# Reading substitutions in a minibinder against a YbjN domain protein

The target is a YbjN domain-containing protein from Bacillaceae. The site is mostly helical, with nonpolar side chains flanked by charged and polar ones.

Target sequence: MSTMAKDRRIKVHKRFVPFFQELKEANIIQDYQQLFMTAFVLGAKQRTENTDRGGLTAIIRAVIFGSGQLDLIRTVLYDRDSVIYEDEECLTKAESFVTTGLEILTTTVIHEFVFTAEDGTVHLLPGKEQEALLALMRYVHEDSVSVPF

Starting binder, 68 residues: MSEDNEDIREALRALARYLVRGQTYVTFAPGADKKGGDEDEPVLQEWQEALERAYKRLRELLEALRRQ

Here is the predicted structure of the unmutated complex.
Amino acid sequence: MSTMAKDRRIKVHKRFVPFFQELKEANIIQDYQQLFMTAFVLGAKQRTENTDRGGLTAIIRAVIFGSGQLDLIRTVLYDRDSVIYEDEECLTKAESFVTTGLEILTTTVIHEFVFTAEDGTVHLLPGKEQEALLALMRYVHEDSVSVPF
Amino acid sequence: MSEDNEDIREALRALARYLVRGQTYVTFAPGADKKGGDEDEPVLQEWQEALERAYKRLRELLEALRRQ
Repeated sequence: MSTMAKDRRIKVHKRFVPFFQELKEANIIQDYQQLFMTAFVLGAKQRTENTDRGGLTAIIRAVIFGSGQLDLIRTVLYDRDSVIYEDEECLTKAESFVTTGLEILTTTVIHEFVFTAEDGTVHLLPGKEQEALLALMRYVHEDSVSVPF
Repeated sequence: MSEDNEDIREALRALARYLVRGQTYVTFAPGADKKGGDEDEPVLQEWQEALERAYKRLRELLEALRRQ
């Protein structure tokens, strides 16, 4: 059963907060947890946590996140560590992988459509919203083509 | 760990891979936004239902591991 506090918030590194906001404003994502999960998967594939937790800031209420997505995080971590983590540890570890995943996303998949401001924050280039969406859709299509059910 | 746990681990990997790809596709597919996808996209709805079934199976496998 879930042991997570109802008011627990899920955090991302503050340098990516404008990126989340701008993707939502452009209707590229509908909810922040969608991008969080995409970034988690990218970071987890590299198997490298970013342990800089000093810059993390709350962005998503955990109650909105959904038990299924939490189970997905738990499964990925179980494959890595052979431990079935409780909810709080799942989220704490996911937050660390998401920082790595956001770096990957913004320096590879959509690097042409983002910029880093002088204060270190990451932004979507104005006027590039549709190109960024197309690049994300192409990435999703290539990643999902070979999965049977 | 036993061979039974390795079989469960492989099933978990297959489900996780499926869920990652399916959830990402639902997120970014054209017309898949939550406003447009809930009434006029039968293919998208079938994907969402399949994802729900896969999440249920994932939970069952995790619970099976916990009981060991």

The binder's first helix runs past target D79, L72 and V140, while its second lies against target D71 and I84. All structures and binding changes here are computed, not observed in an experiment.

Each mutant is built on the running best, initially the starting design, and compared with it. Substitutions are always in the binder, and the residues they touch belong to the target.

## R9N and R21T

R9 forms a salt bridge with D79 and hydrogen bonds to S82 and the backbone of Y78 and D79. R21 rests against D143, S144 and V147. I'd call this pair a heavy loser for predicted binding. N9 reaches only Y78, and T21 only S144. Shorter, uncharged side chains probably cannot sustain the arginines' contacts, though either substitution could be responsible.

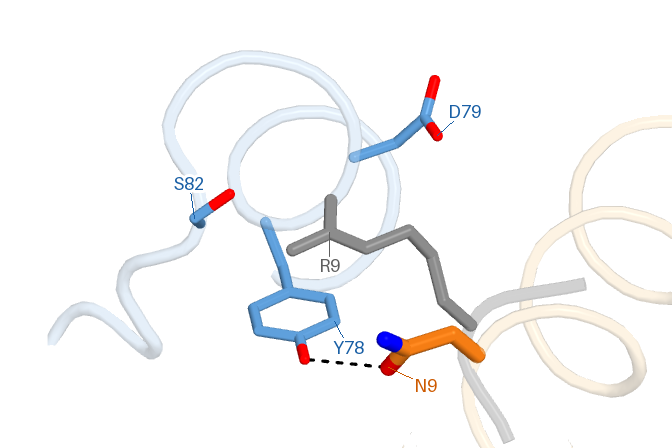
R9N beside target Y78, D79 and S82, with the old side chain gray, the new one orange and target residues blue. Each close-up shows one of several predicted models, with close polar atoms joined by dashes; the text goes by what most predictions agree on, which may be fewer bonds.

## A16K

A16 just grazes L72 and T75. As far as predicted binding goes, A16K is detrimental. The lysine meets T75 and V76 and pairs with D79, but binder R9 loses its bonds to D79 and binder V20 leaves L72. The new salt bridge seems to displace an existing one.

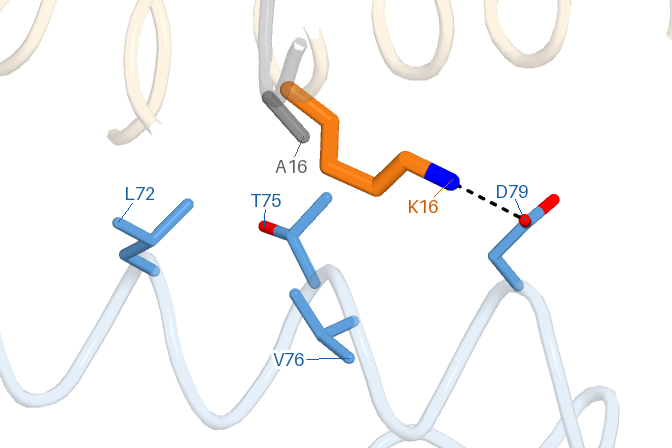
A16K with target L72, T75, V76 and D79.

## L19G

L19 packs against L72. Note on L19G: predicted binding goes down. Glycine hardly reaches L72, and binder R9 again loses its bonds to D79. Removing the side chain probably costs both nonpolar packing and helix stability.

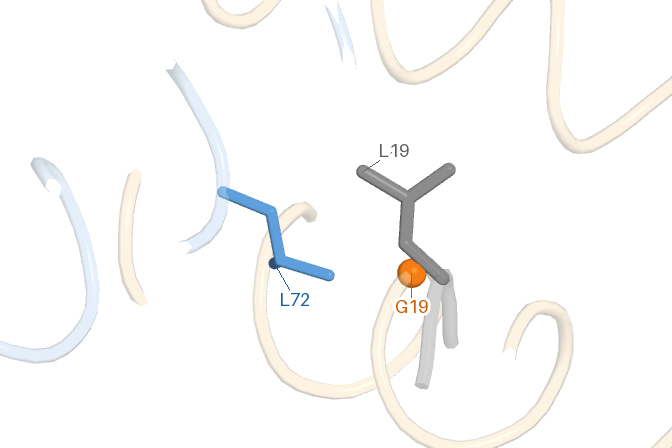
L19G with target L72.

## G37L

G37 sits in a loop, with no lasting target contact. I'd call G37L a loser in the binding prediction. Leucine finds L134, while binder F28 shifts from V140 to M137. The loop may need glycine's flexibility, but the contacts leave the cause unclear.

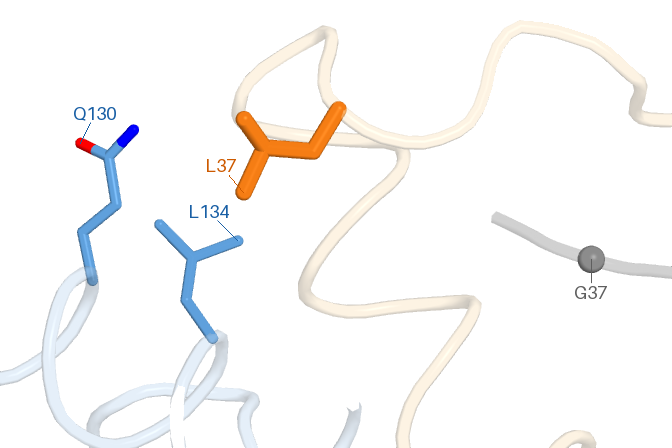
G37L with target Q130 and L134, the old binder overlaid on the new pose.

## F28I

F28, in the first helix, lies against V140. For modelled binding, F28I is strongly detrimental. The isoleucine touches M137 instead. A shorter, branched side chain probably fills this nonpolar region less well than the flat ring.

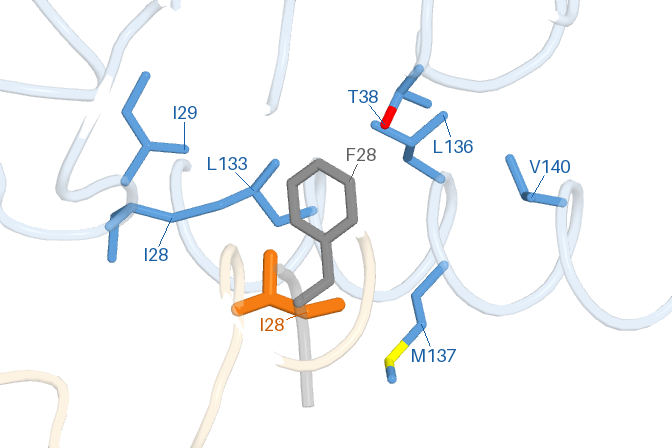
F28I among target I28, T38, L133, L136, M137 and V140.

## L58R

L58, in the second helix, packs against D71, L72 and T75. Note on L58R: predicted binding drops sharply. No reliable pose emerges. Despite the nearby aspartate, this spot likely needs nonpolar packing and cannot bury a charge.

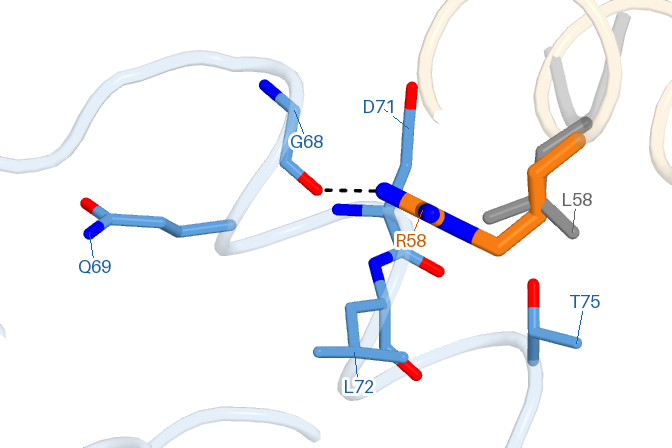
L58R with target D71, L72 and T75.

## R59H

Neighbouring R59 forms a salt bridge with D71. I'd call R59H a winner for predicted binding, and it becomes the running best. Histidine hydrogen-bonds to D71, while binder R66 leaves I84. A compact partner may suit D71, though the contacts do not really explain the gain.

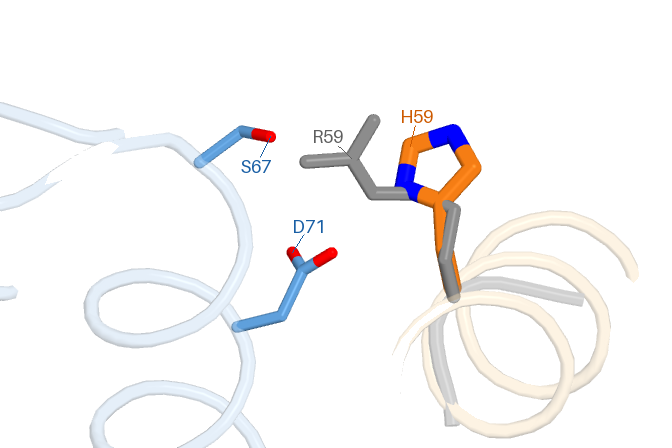
R59H with target S67 and D71.

## Y25L, L62I and L65W

Y25 brushes H141, L62 lies against D71 and R74, and L65 against Y78 and I84. As far as predicted binding goes, this trio is very detrimental, with no dependable pose. Branching at 62 or bulk at 65 could disturb the second helix's fit, but their effects cannot be separated from Y25L.

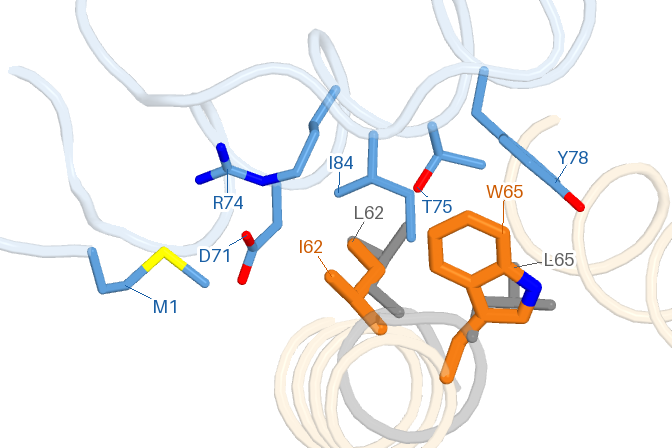
L62I and L65W with target D71, R74, Y78 and I84.

## R13E and L19F

R13 pairs with D79 and touches F149, while L19 contacts L72. Note on this mutant: predicted binding falls steeply, and its placement is uncertain. Glutamate could repel D79, and phenylalanine could crowd L72.

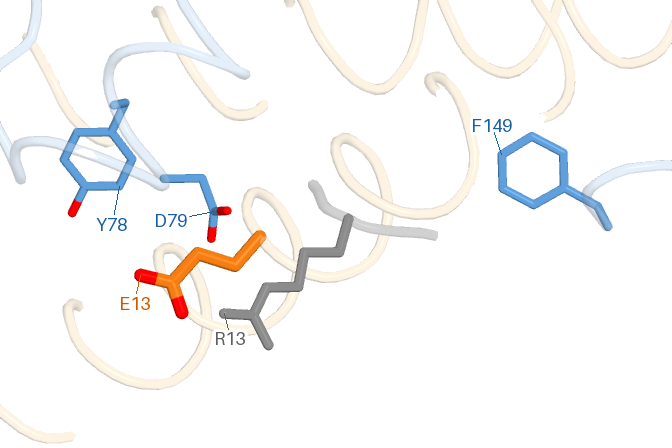
R13E with target Y78, D79 and F149.

## L12K, R13K and V20S

L12 rests on T75 and Y78, R13 on D79 and F149, and V20 on V41, L72, V147 and P148. I'd call this combination a major loser for modelled binding. It has no trustworthy pose. Burying lysine at 12 is a plausible cause, but no substitution is tested alone.

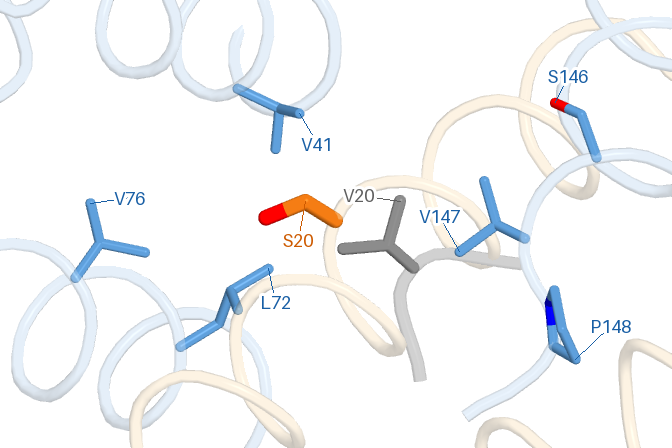
V20S with target V41, L72, V147 and P148.

## V20S, Q23M and A32M

V20 has those same partners, Q23 grazes Q69, and A32 has no stable contact. For predicted binding, this set is beneficial, and all three substitutions enter the running best. S20 retains only V41, but M23 reaches M37 and L72, and M32 covers L133, L134 and M137. Binder Y25 and F28 also gain M137. The flexible methionines plausibly add nonpolar packing, though credit belongs to the set. V20S evidently can be tolerated in the right company.

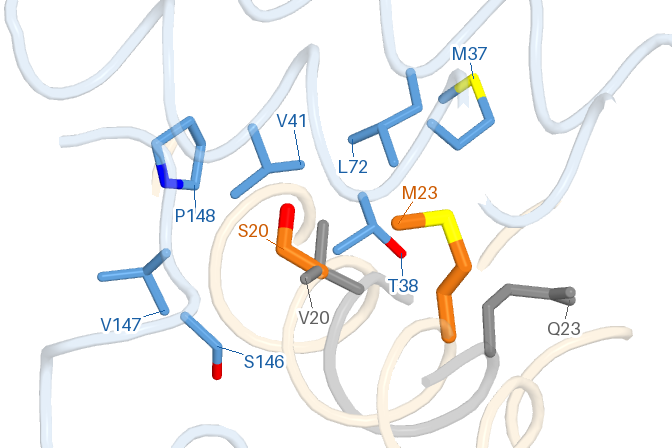
V20S and Q23M with target M37, V41, L72 and V147.

## L58M

L58 still contacts D71, L72 and T75. Note on L58M: predicted binding stays about level, so the running best keeps leucine. Methionine has the same partners, although binder R9 loses its D79 salt bridge. Together with L58R, this suggests that nonpolar character matters more here than exact shape.

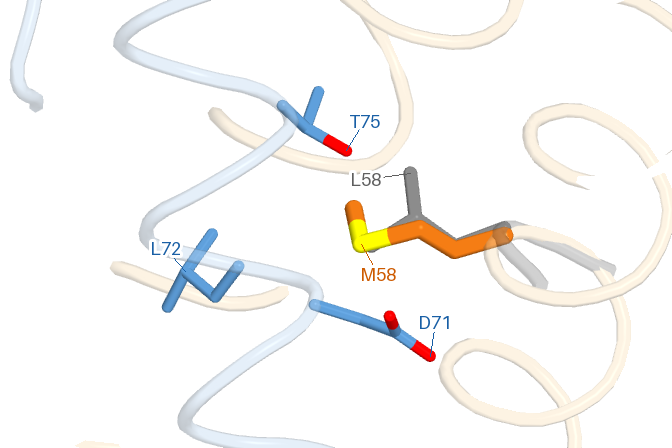
L58M with target D71, L72 and T75.

## R13L, V26H and K34S

R13 pairs with D79 and touches F149, V26 skims Q34, and K34 makes no steady contact. I'd expect this mutant to be a big loser for binding. L13 touches D79 without a salt bridge, and binder R9 loses hydrogen bonds to D79 and S82. H26 and S34 remain largely unengaged, so suspicion falls on R13L, without proof.

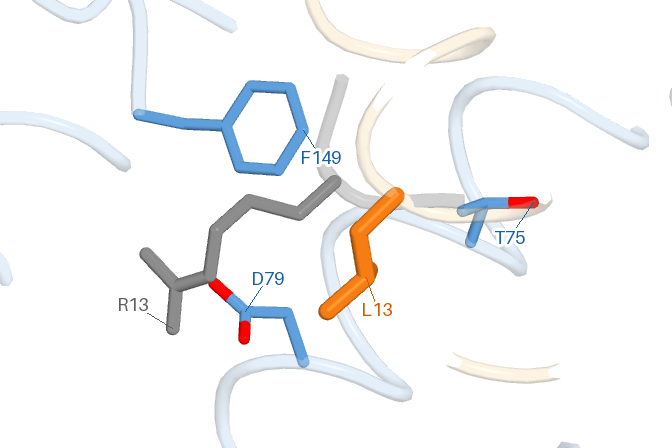
R13L with target T75, D79 and F149.

## R9Y, F28W and L62N

R9 bonds to Y78, D79 and S82. F28 now nestles among target I28, I29, T38, L133, L136 and M137, and L62 meets D71 and R74. As far as computed binding goes, the combination is severely detrimental, and no convincing pose is found. Lost charge at 9, an overfilled pocket at 28 or added polarity at 62 could each contribute.

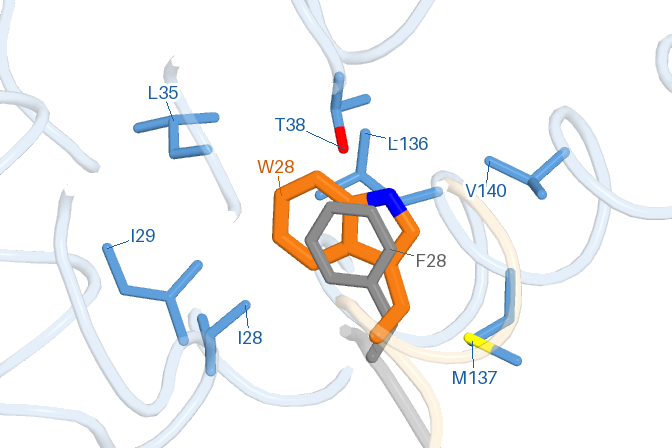
F28W among target I28, I29, T38, L136 and M137.

## L12W, Y25E and R66T

L12 contacts T75 and Y78, and Y25 contacts M137 and H141. R66 touches I84, close to the like charge of target R74. Note on this trio: predicted binding plunges, leaving no credible pose. Any relief of repulsion may be outweighed by bulk at 12 or charge beside target M137.

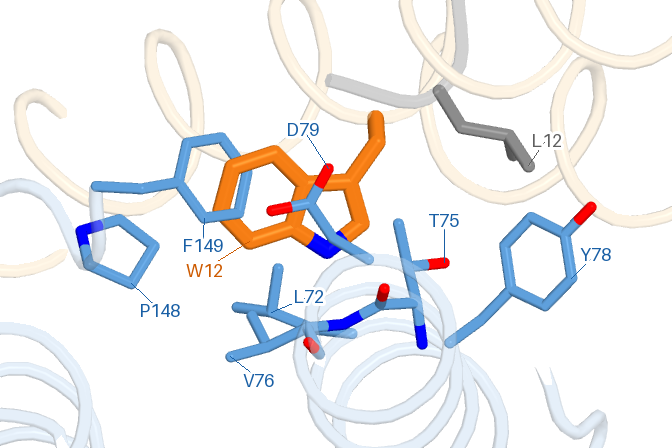
L12W with target T75, Y78 and D79, the mutant overlaid on the earlier design's pose.

## Y25V

Y25 lies against M137 and H141. I'd call Y25V a loser for predicted binding. Valine only brushes V140, and binder M23 loses L72. The ring's reach and breadth probably matter, which also fits the mutants containing Y25L and Y25E.

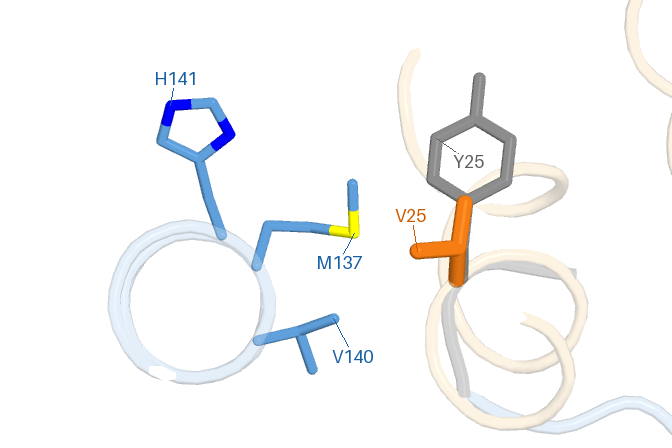
Y25V with target M137, V140 and H141.

## P30Q and K35R

P30 grazes target Q30, and K35 has no persistent contact. As far as predicted binding goes, the pair is beneficial and joins the running best. Binder Q30 hydrogen-bonds to target Q34. R35 hydrogen-bonds to Q130 and the A26 backbone, and packs against N27, E129 and L133. Arginine offers more donors than lysine, and replacing proline may ease the helix, but their shares are unknown.

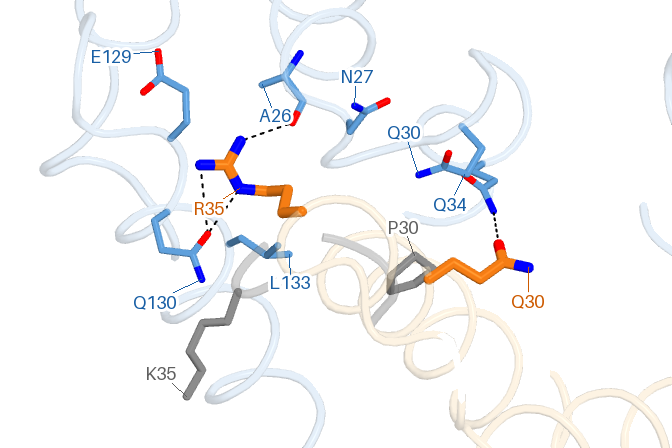
K35R and P30Q with target A26, N27, Q34, E129, Q130 and L133, the old binder overlaid on the new pose.

## What this target wants

The overall best carries V20S, Q23M, P30Q, A32M, K35R and R59H. It is predicted to bind far better than the start, with a confidently modelled interface.

Final binder: MSEDNEDIREALRALARYLSRGMTYVTFAQGMDKRGGDEDEPVLQEWQEALERAYKRLHELLEALRRQ

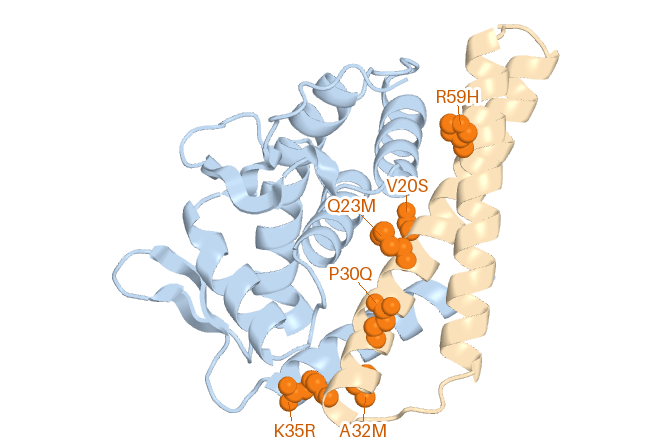
The final complex, with the target pale blue, the binder pale orange and side chains changed from the start as orange spheres.

The predictions favor a nonpolar middle: binder L19 against target L72, and leucine or methionine at 58 against target L72 and T75. They favor aromatic F28 and Y25 around target M137. Binder M23 and M32 extend this packing, and L12, L62 and L65 line it, though these are tested only in combinations.

At the edges, the predictions favor hydrogen-bonding side chains: binder H59 at target D71 and, as a pair, Q30 and R35 near target Q34 and Q130. Binder R9 and R13 serve the region around target D79, and every combination replacing either is predicted to bind much worse.

The predictions argue against charge at binder 58, lysine at 16, glycine at 19, leucine at loop position 37, and smaller branched side chains at 25 or 28. A new contact is best judged alongside the ones it displaces.